User: The target is a protein from Gammaproteobacteria annotated as biphenyl 2,3-dioxygenase, possibly just one domain of it. Where does this 63-residue minibinder sit on it?

Target: MDITITTNPSEQDVKDIRDGVIQHNLSKLGEVFFTDFACFTYYADGTKSGGLTGEILGQWLSIKFLWVDSESKGQGIGSKLLRQAELFALEHNCHSSLLDTFSFQARPFYERHGYQVEMTLRQHPIPTSERYFMTKTLSS

Starting binder: QRRRKALLEAAEDLEEAAAASGDGKLSESEVQEFLRYVRIAQKYKDPEVAAEIERRLTPLVPQ

Expert: The site is mainly a target helix running through K80, R83, Q84, L87, L90 and E91, together with nearby N93 and the chain's tail, T137 to S140. Helices 1 and 2 of the binder lie against it. Every structure and effect on binding described here is a computational prediction, not an experimental measurement. Each step is compared with the template, meaning the best design so far.

User: What does the replacement A6L do in the binder?

Expert: A6L is strongly favored by the calculation and enters the template. On helix 1, alanine rests against target R83 and L87. Leucine keeps both and reaches E86, while binder I40 gains contact with target L90. The larger nonpolar side chain probably fills the space between the helices better, outweighing a lost hydrogen bond from binder R2 to the target T137 backbone.

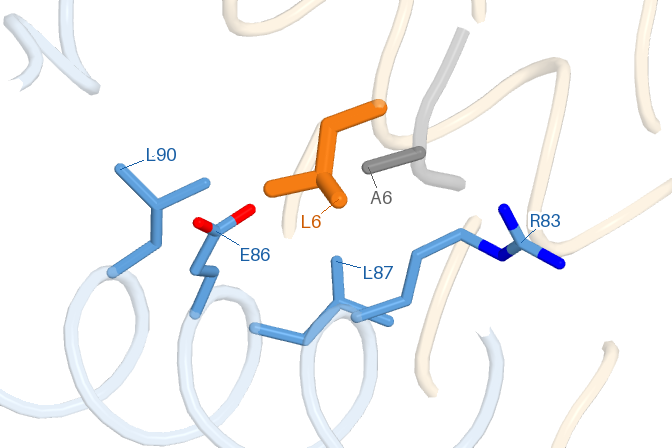
A6L, with the old side chain in gray, the new one in orange, and target R83, E86, L87 and L90 in blue. The close-ups each come from a single predicted structure, whose polar contacts are dashed; a bond that most other predictions lack is treated as absent in the text.

User: What about R3Y, a turn earlier on that helix?

Expert: R3Y is predicted to be deleterious, so arginine stays. Both residues lie against target L90. The variant adds a main-chain hydrogen bond to target L138, and binder R2 now meets target T137. These gains do not explain the decline.

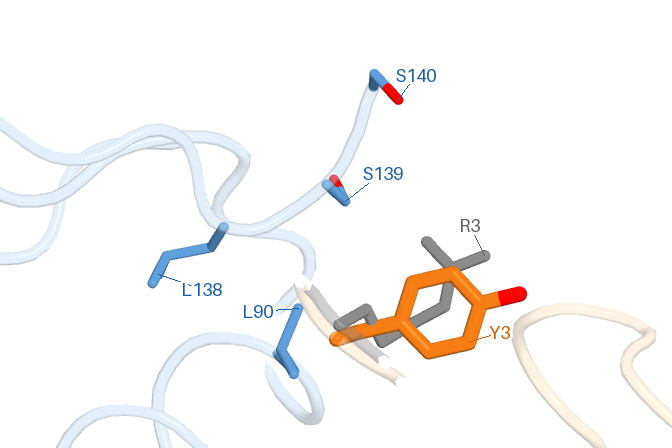
R3Y beside target L90, L138, S139 and S140.

User: How does Q1S fare?

Expert: Q1S gives a better predicted binder, and the template becomes Q1S+A6L. In the loop that opens the binder, glutamine shares a backbone hydrogen bond with target S140, whereas serine only grazes that residue. The contacts offer no clear reason for the benefit, though serine generally suits the start of a helix.

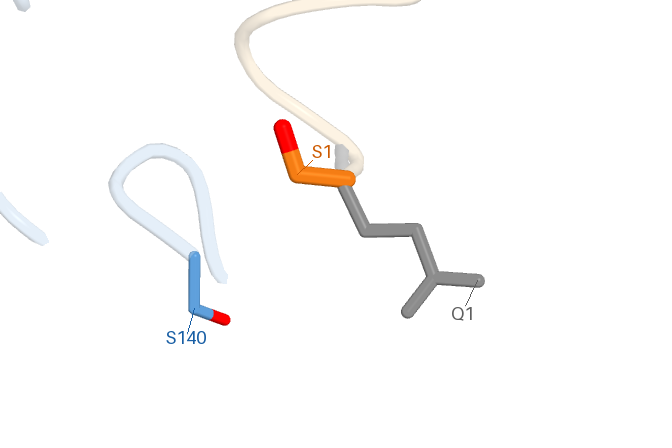
Q1S with target S140.

User: And I40K, on helix 2?

Expert: The calculation strongly disfavors I40K, and it is dropped. Isoleucine nestles against target L87, L90 and E91. The lysine variant cannot be placed reliably on the target, so its contacts are unknown. A plausible cost is putting a charged group against leucines, where it has less access to water.

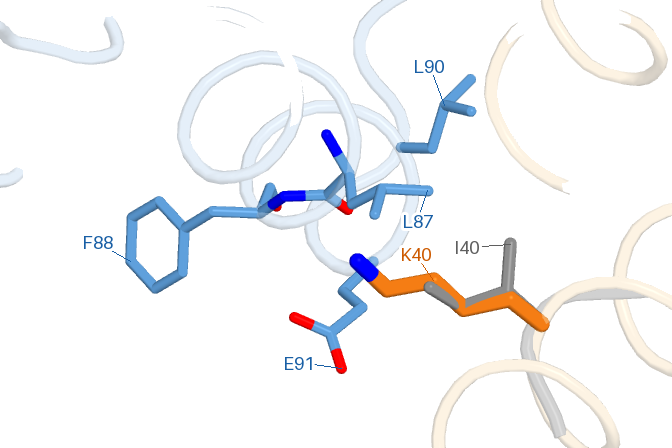
I40K overlaid on the template's pose, with target L87, F88, L90 and E91.

User: What happens with L6M?

Expert: L6M makes a much poorer predicted binder, so leucine remains. Methionine still meets target R83 and E86, but trades L87 for L138. Since both side chains are nonpolar, shape seems to matter: branched leucine may fit against L87 in a way that the longer, more flexible methionine does not.

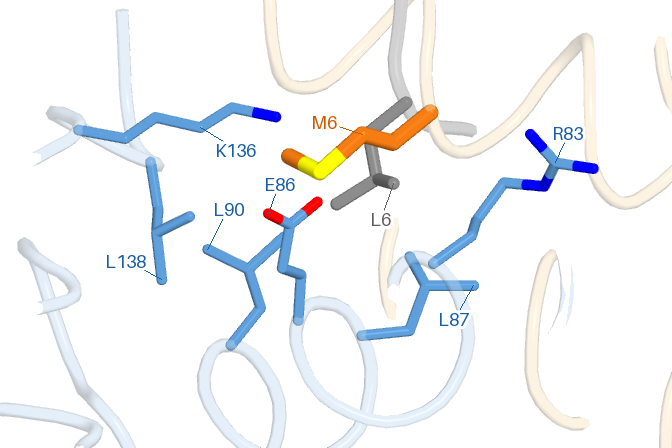
L6M among target R83, E86, L87, L90, K136 and L138.

User: What is the effect of D13K?

Expert: D13K is predicted to be highly deleterious and is not kept. This helix 1 aspartate lies against target K80 and forms a salt bridge with R83. With lysine, the prediction settles on no dependable arrangement of the complex. Repulsion is a likely cause, as a positive side chain would now face a positive patch.

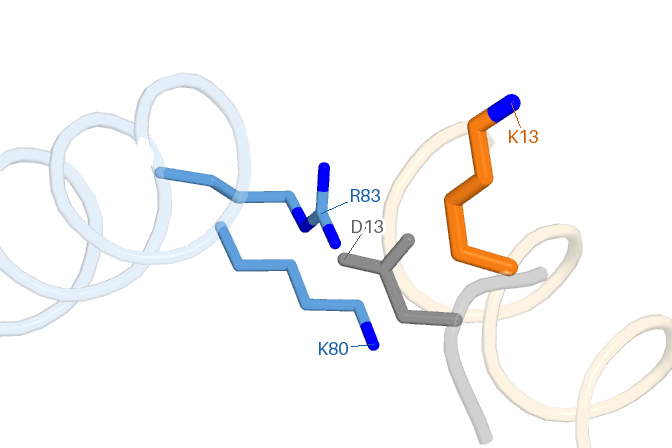
D13K with target K80 and R83.

User: How about L7A?

Expert: L7A is heavily disfavored by the calculation, leaving the template as it is. Leucine reaches from helix 1 to target L87, while alanine makes no lasting contact with the target. Binder R2 and R3 also lose hydrogen bonds to the target's tail, although binder Y44 picks up S139. Alanine is presumably too short to help cover L87.

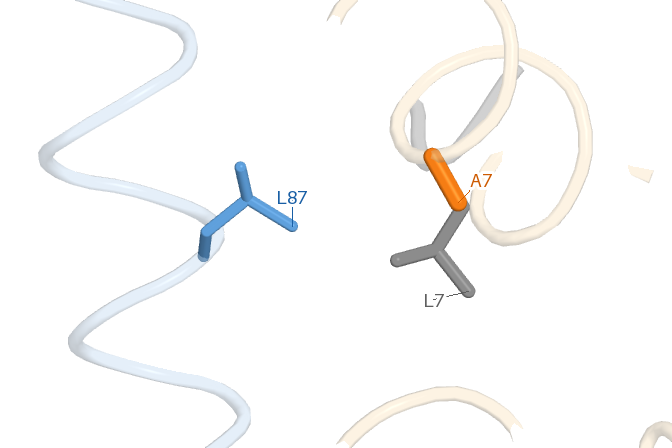
L7A with target L87.

User: What does L6A do?

Expert: L6A yields a far poorer predicted binder, and the template keeps leucine. Alanine retains target R83 and L87 but gives up E86. Binder I40 loses target L90, and binder R3 loses its backbone hydrogen bond with target S140. This mirrors the first step, suggesting that leucine's bulk is also valuable with binder S1 present.

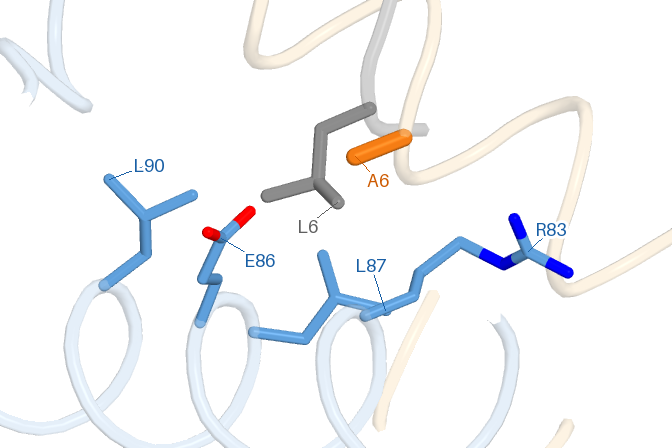
L6A alongside target R83, E86, L87 and L90.

User: And D13N?

Expert: The predicted effect of D13N is strongly deleterious, so aspartate stays. Asparagine is similar in size but uncharged. It loses the salt bridge and only brushes target K80 and R83, and a new contact between binder A10 and target R83 does not compensate. Together with D13K, this points to the negative charge as the important feature.

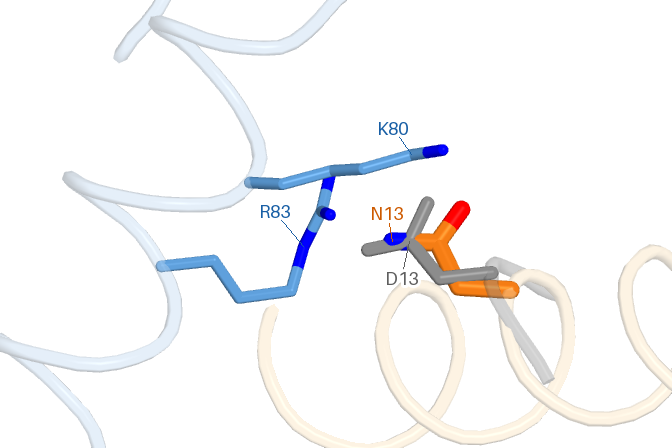
D13N near target K80 and R83.

User: What comes of R36G?

Expert: R36G is strongly disfavored by the calculation and is set aside. From helix 2, arginine hydrogen-bonds to target Q84 and lies along E91, forming a salt bridge with it. Glycine keeps none of this. Binder R39 pairs with E91 instead, and binder I40 loses target L90. The substitute salt bridge appears insufficient, and glycine may also loosen the helix.

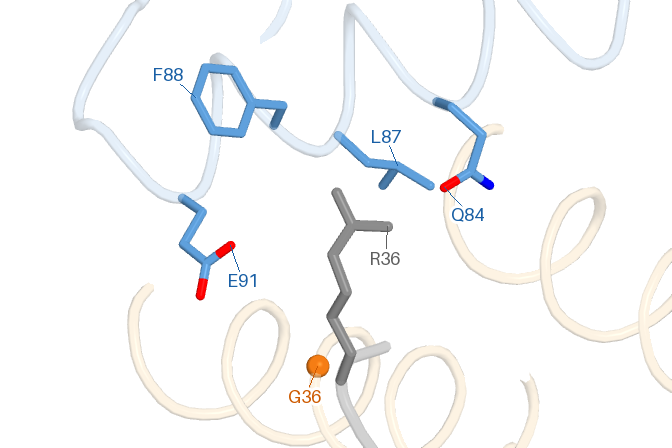
R36G with target Q84, L87, F88 and E91.

User: How does E16W compare with the template?

Expert: E16W is a much poorer predicted binder and is not carried forward. The helix 1 glutamate only skims target K80, and tryptophan finds no consistent partner, so direct contacts explain little of so large an effect. Glutamate may provide longer-range attraction to the positive patch around K80.

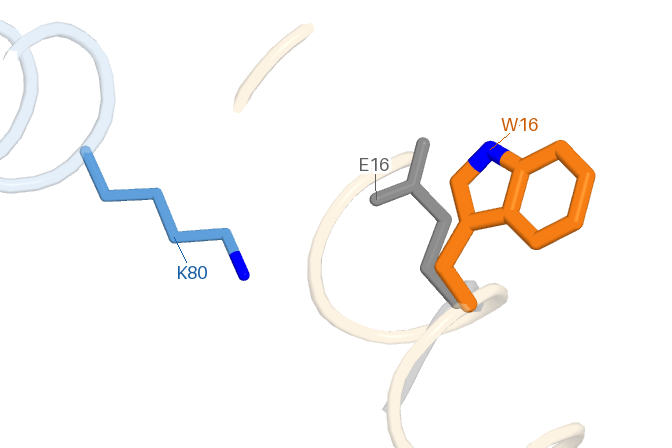
E16W with target K80.

User: What about R2P?

Expert: R2P is predicted to be beneficial, making the template Q1S+R2P+A6L. Arginine has a backbone hydrogen bond with target S140, while proline makes only glancing contact with T137, L138 and S140. Around it, binder S1 gains a hydrogen bond to the S140 backbone, binder Y44 meets target S139, and binder R3 leaves target L90. Proline is often well tolerated where a helix begins, and its rigidity may help position this end of the binder against the target's tail.

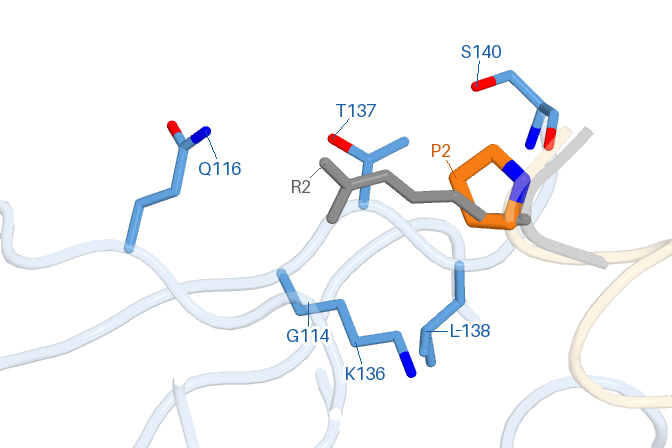
R2P with target G114, Q116, K136, T137, L138 and S140.

User: What is the prediction for R36L?

Expert: The calculation strongly disfavors R36L, so arginine is retained. Leucine still touches target E91 but can form neither the salt bridge nor the hydrogen bond to Q84. Binder K43 gains a hydrogen bond to the E91 backbone and binder R3 returns to target L90, while binder S1 and R3 lose hydrogen bonds to the target's tail. Because helix-friendly leucine suffers as glycine does, the missing polar interactions are the likelier shared cause.

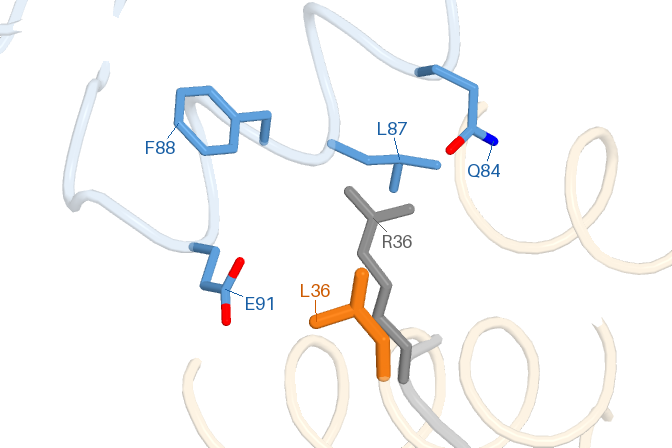
R36L beside target Q84, L87, F88 and E91.

User: And I40N?

Expert: I40N is predicted to be very deleterious, and the template is unchanged. Where isoleucine sits against target L87, L90 and E91, the asparagine variant gives no trustworthy model of the interface. Asparagine is uncharged, so the problem it shares with lysine is probably the loss of a well-fitting hydrophobic side chain.

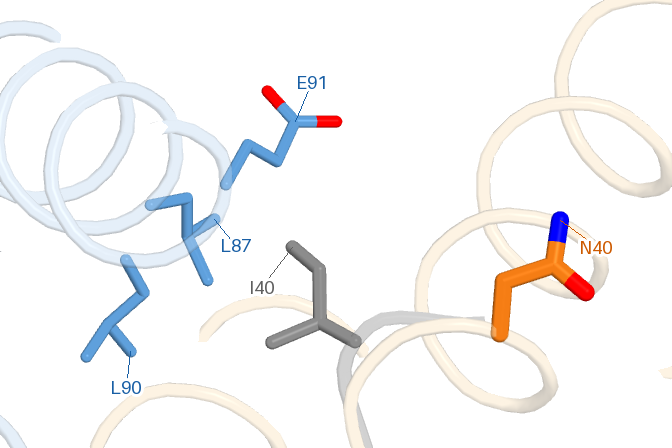
I40N superimposed on the template's pose, with target L87, L90 and E91.

User: How does L6S turn out?

Expert: The calculation heavily disfavors L6S, and leucine stays. Leucine spans target R83, E86 and L87, but with serine the binder's placement is too uncertain to read contacts from. A small polar residue likely supplies neither the bulk nor the nonpolar surface that this position uses.

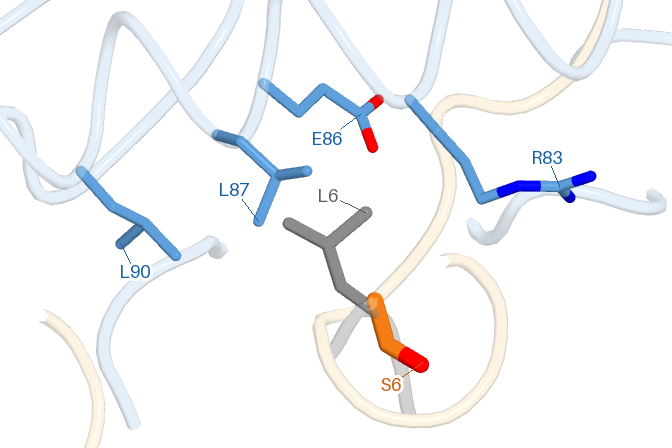
L6S laid over the template's pose, with target R83, E86, L87 and L90.

User: What does K43L do?

Expert: K43L gives a poorer predicted binder and is not adopted. On helix 2, lysine leans on target E91 and hydrogen-bonds to N93, whereas leucine hardly reaches L90 and E91. Binder R3 regains target L90, but binder S1 and R3 lose hydrogen bonds to the target's tail. This edge of the site seems to suit a long side chain with a polar tip.

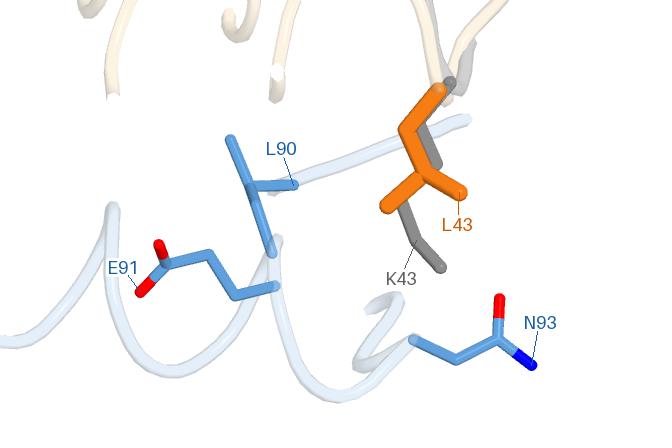
K43L with target L90, E91 and N93.

User: Which design comes out best overall?

Expert: Q1S+R2P+A6L, which is a far better predicted binder than the starting design and has a confidently modelled interface.

Its sequence is: SPRRKLLLEAAEDLEEAAAASGDGKLSESEVQEFLRYVRIAQKYKDPEVAAEIERRLTPLVPQ

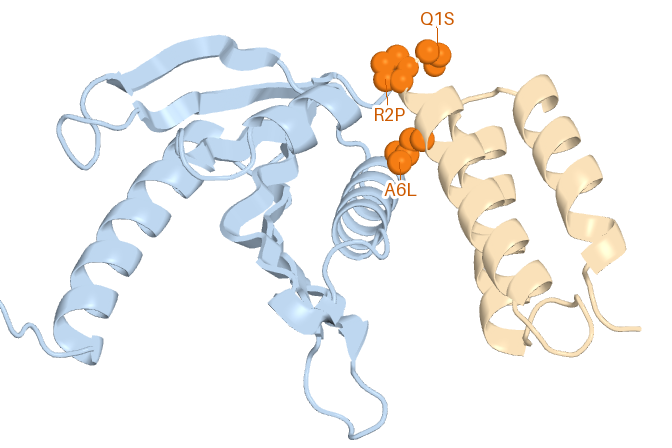
The whole final complex, with the target in pale blue, the binder in pale orange, and the side chains changed by Q1S+R2P+A6L as orange spheres.

User: What does this target want from a binder?

Expert: The predictions favor a hydrophobic center in which binder L6, L7 and I40 gather around target L87, with I40 also covering L90. Sizable, branched, nonpolar side chains do best there among those tried. Binder Y37 and Y44 add packing and hydrogen bonds in the models, though no step tests them.

Around that center, the predictions favor complementary charges and hydrogen bonds. Binder helix 1 presents acidic residues to the target's K80 and R83 patch: D13, the more peripheral E16, and the untested E9. Helix 2 presents long basic residues, R36 to target Q84 and E91, and K43 to target E91 and N93. Beside the target's tail, the preferred binder residues are S1, P2 and R3.

The calculations argue against shrinking binder positions 6 or 7, using methionine at 6, putting a polar or charged residue at 40, or placing tyrosine at 3. They also disfavor every tested replacement that removes the negative charge at 13 or 16, or the positive charge at 36 or 43.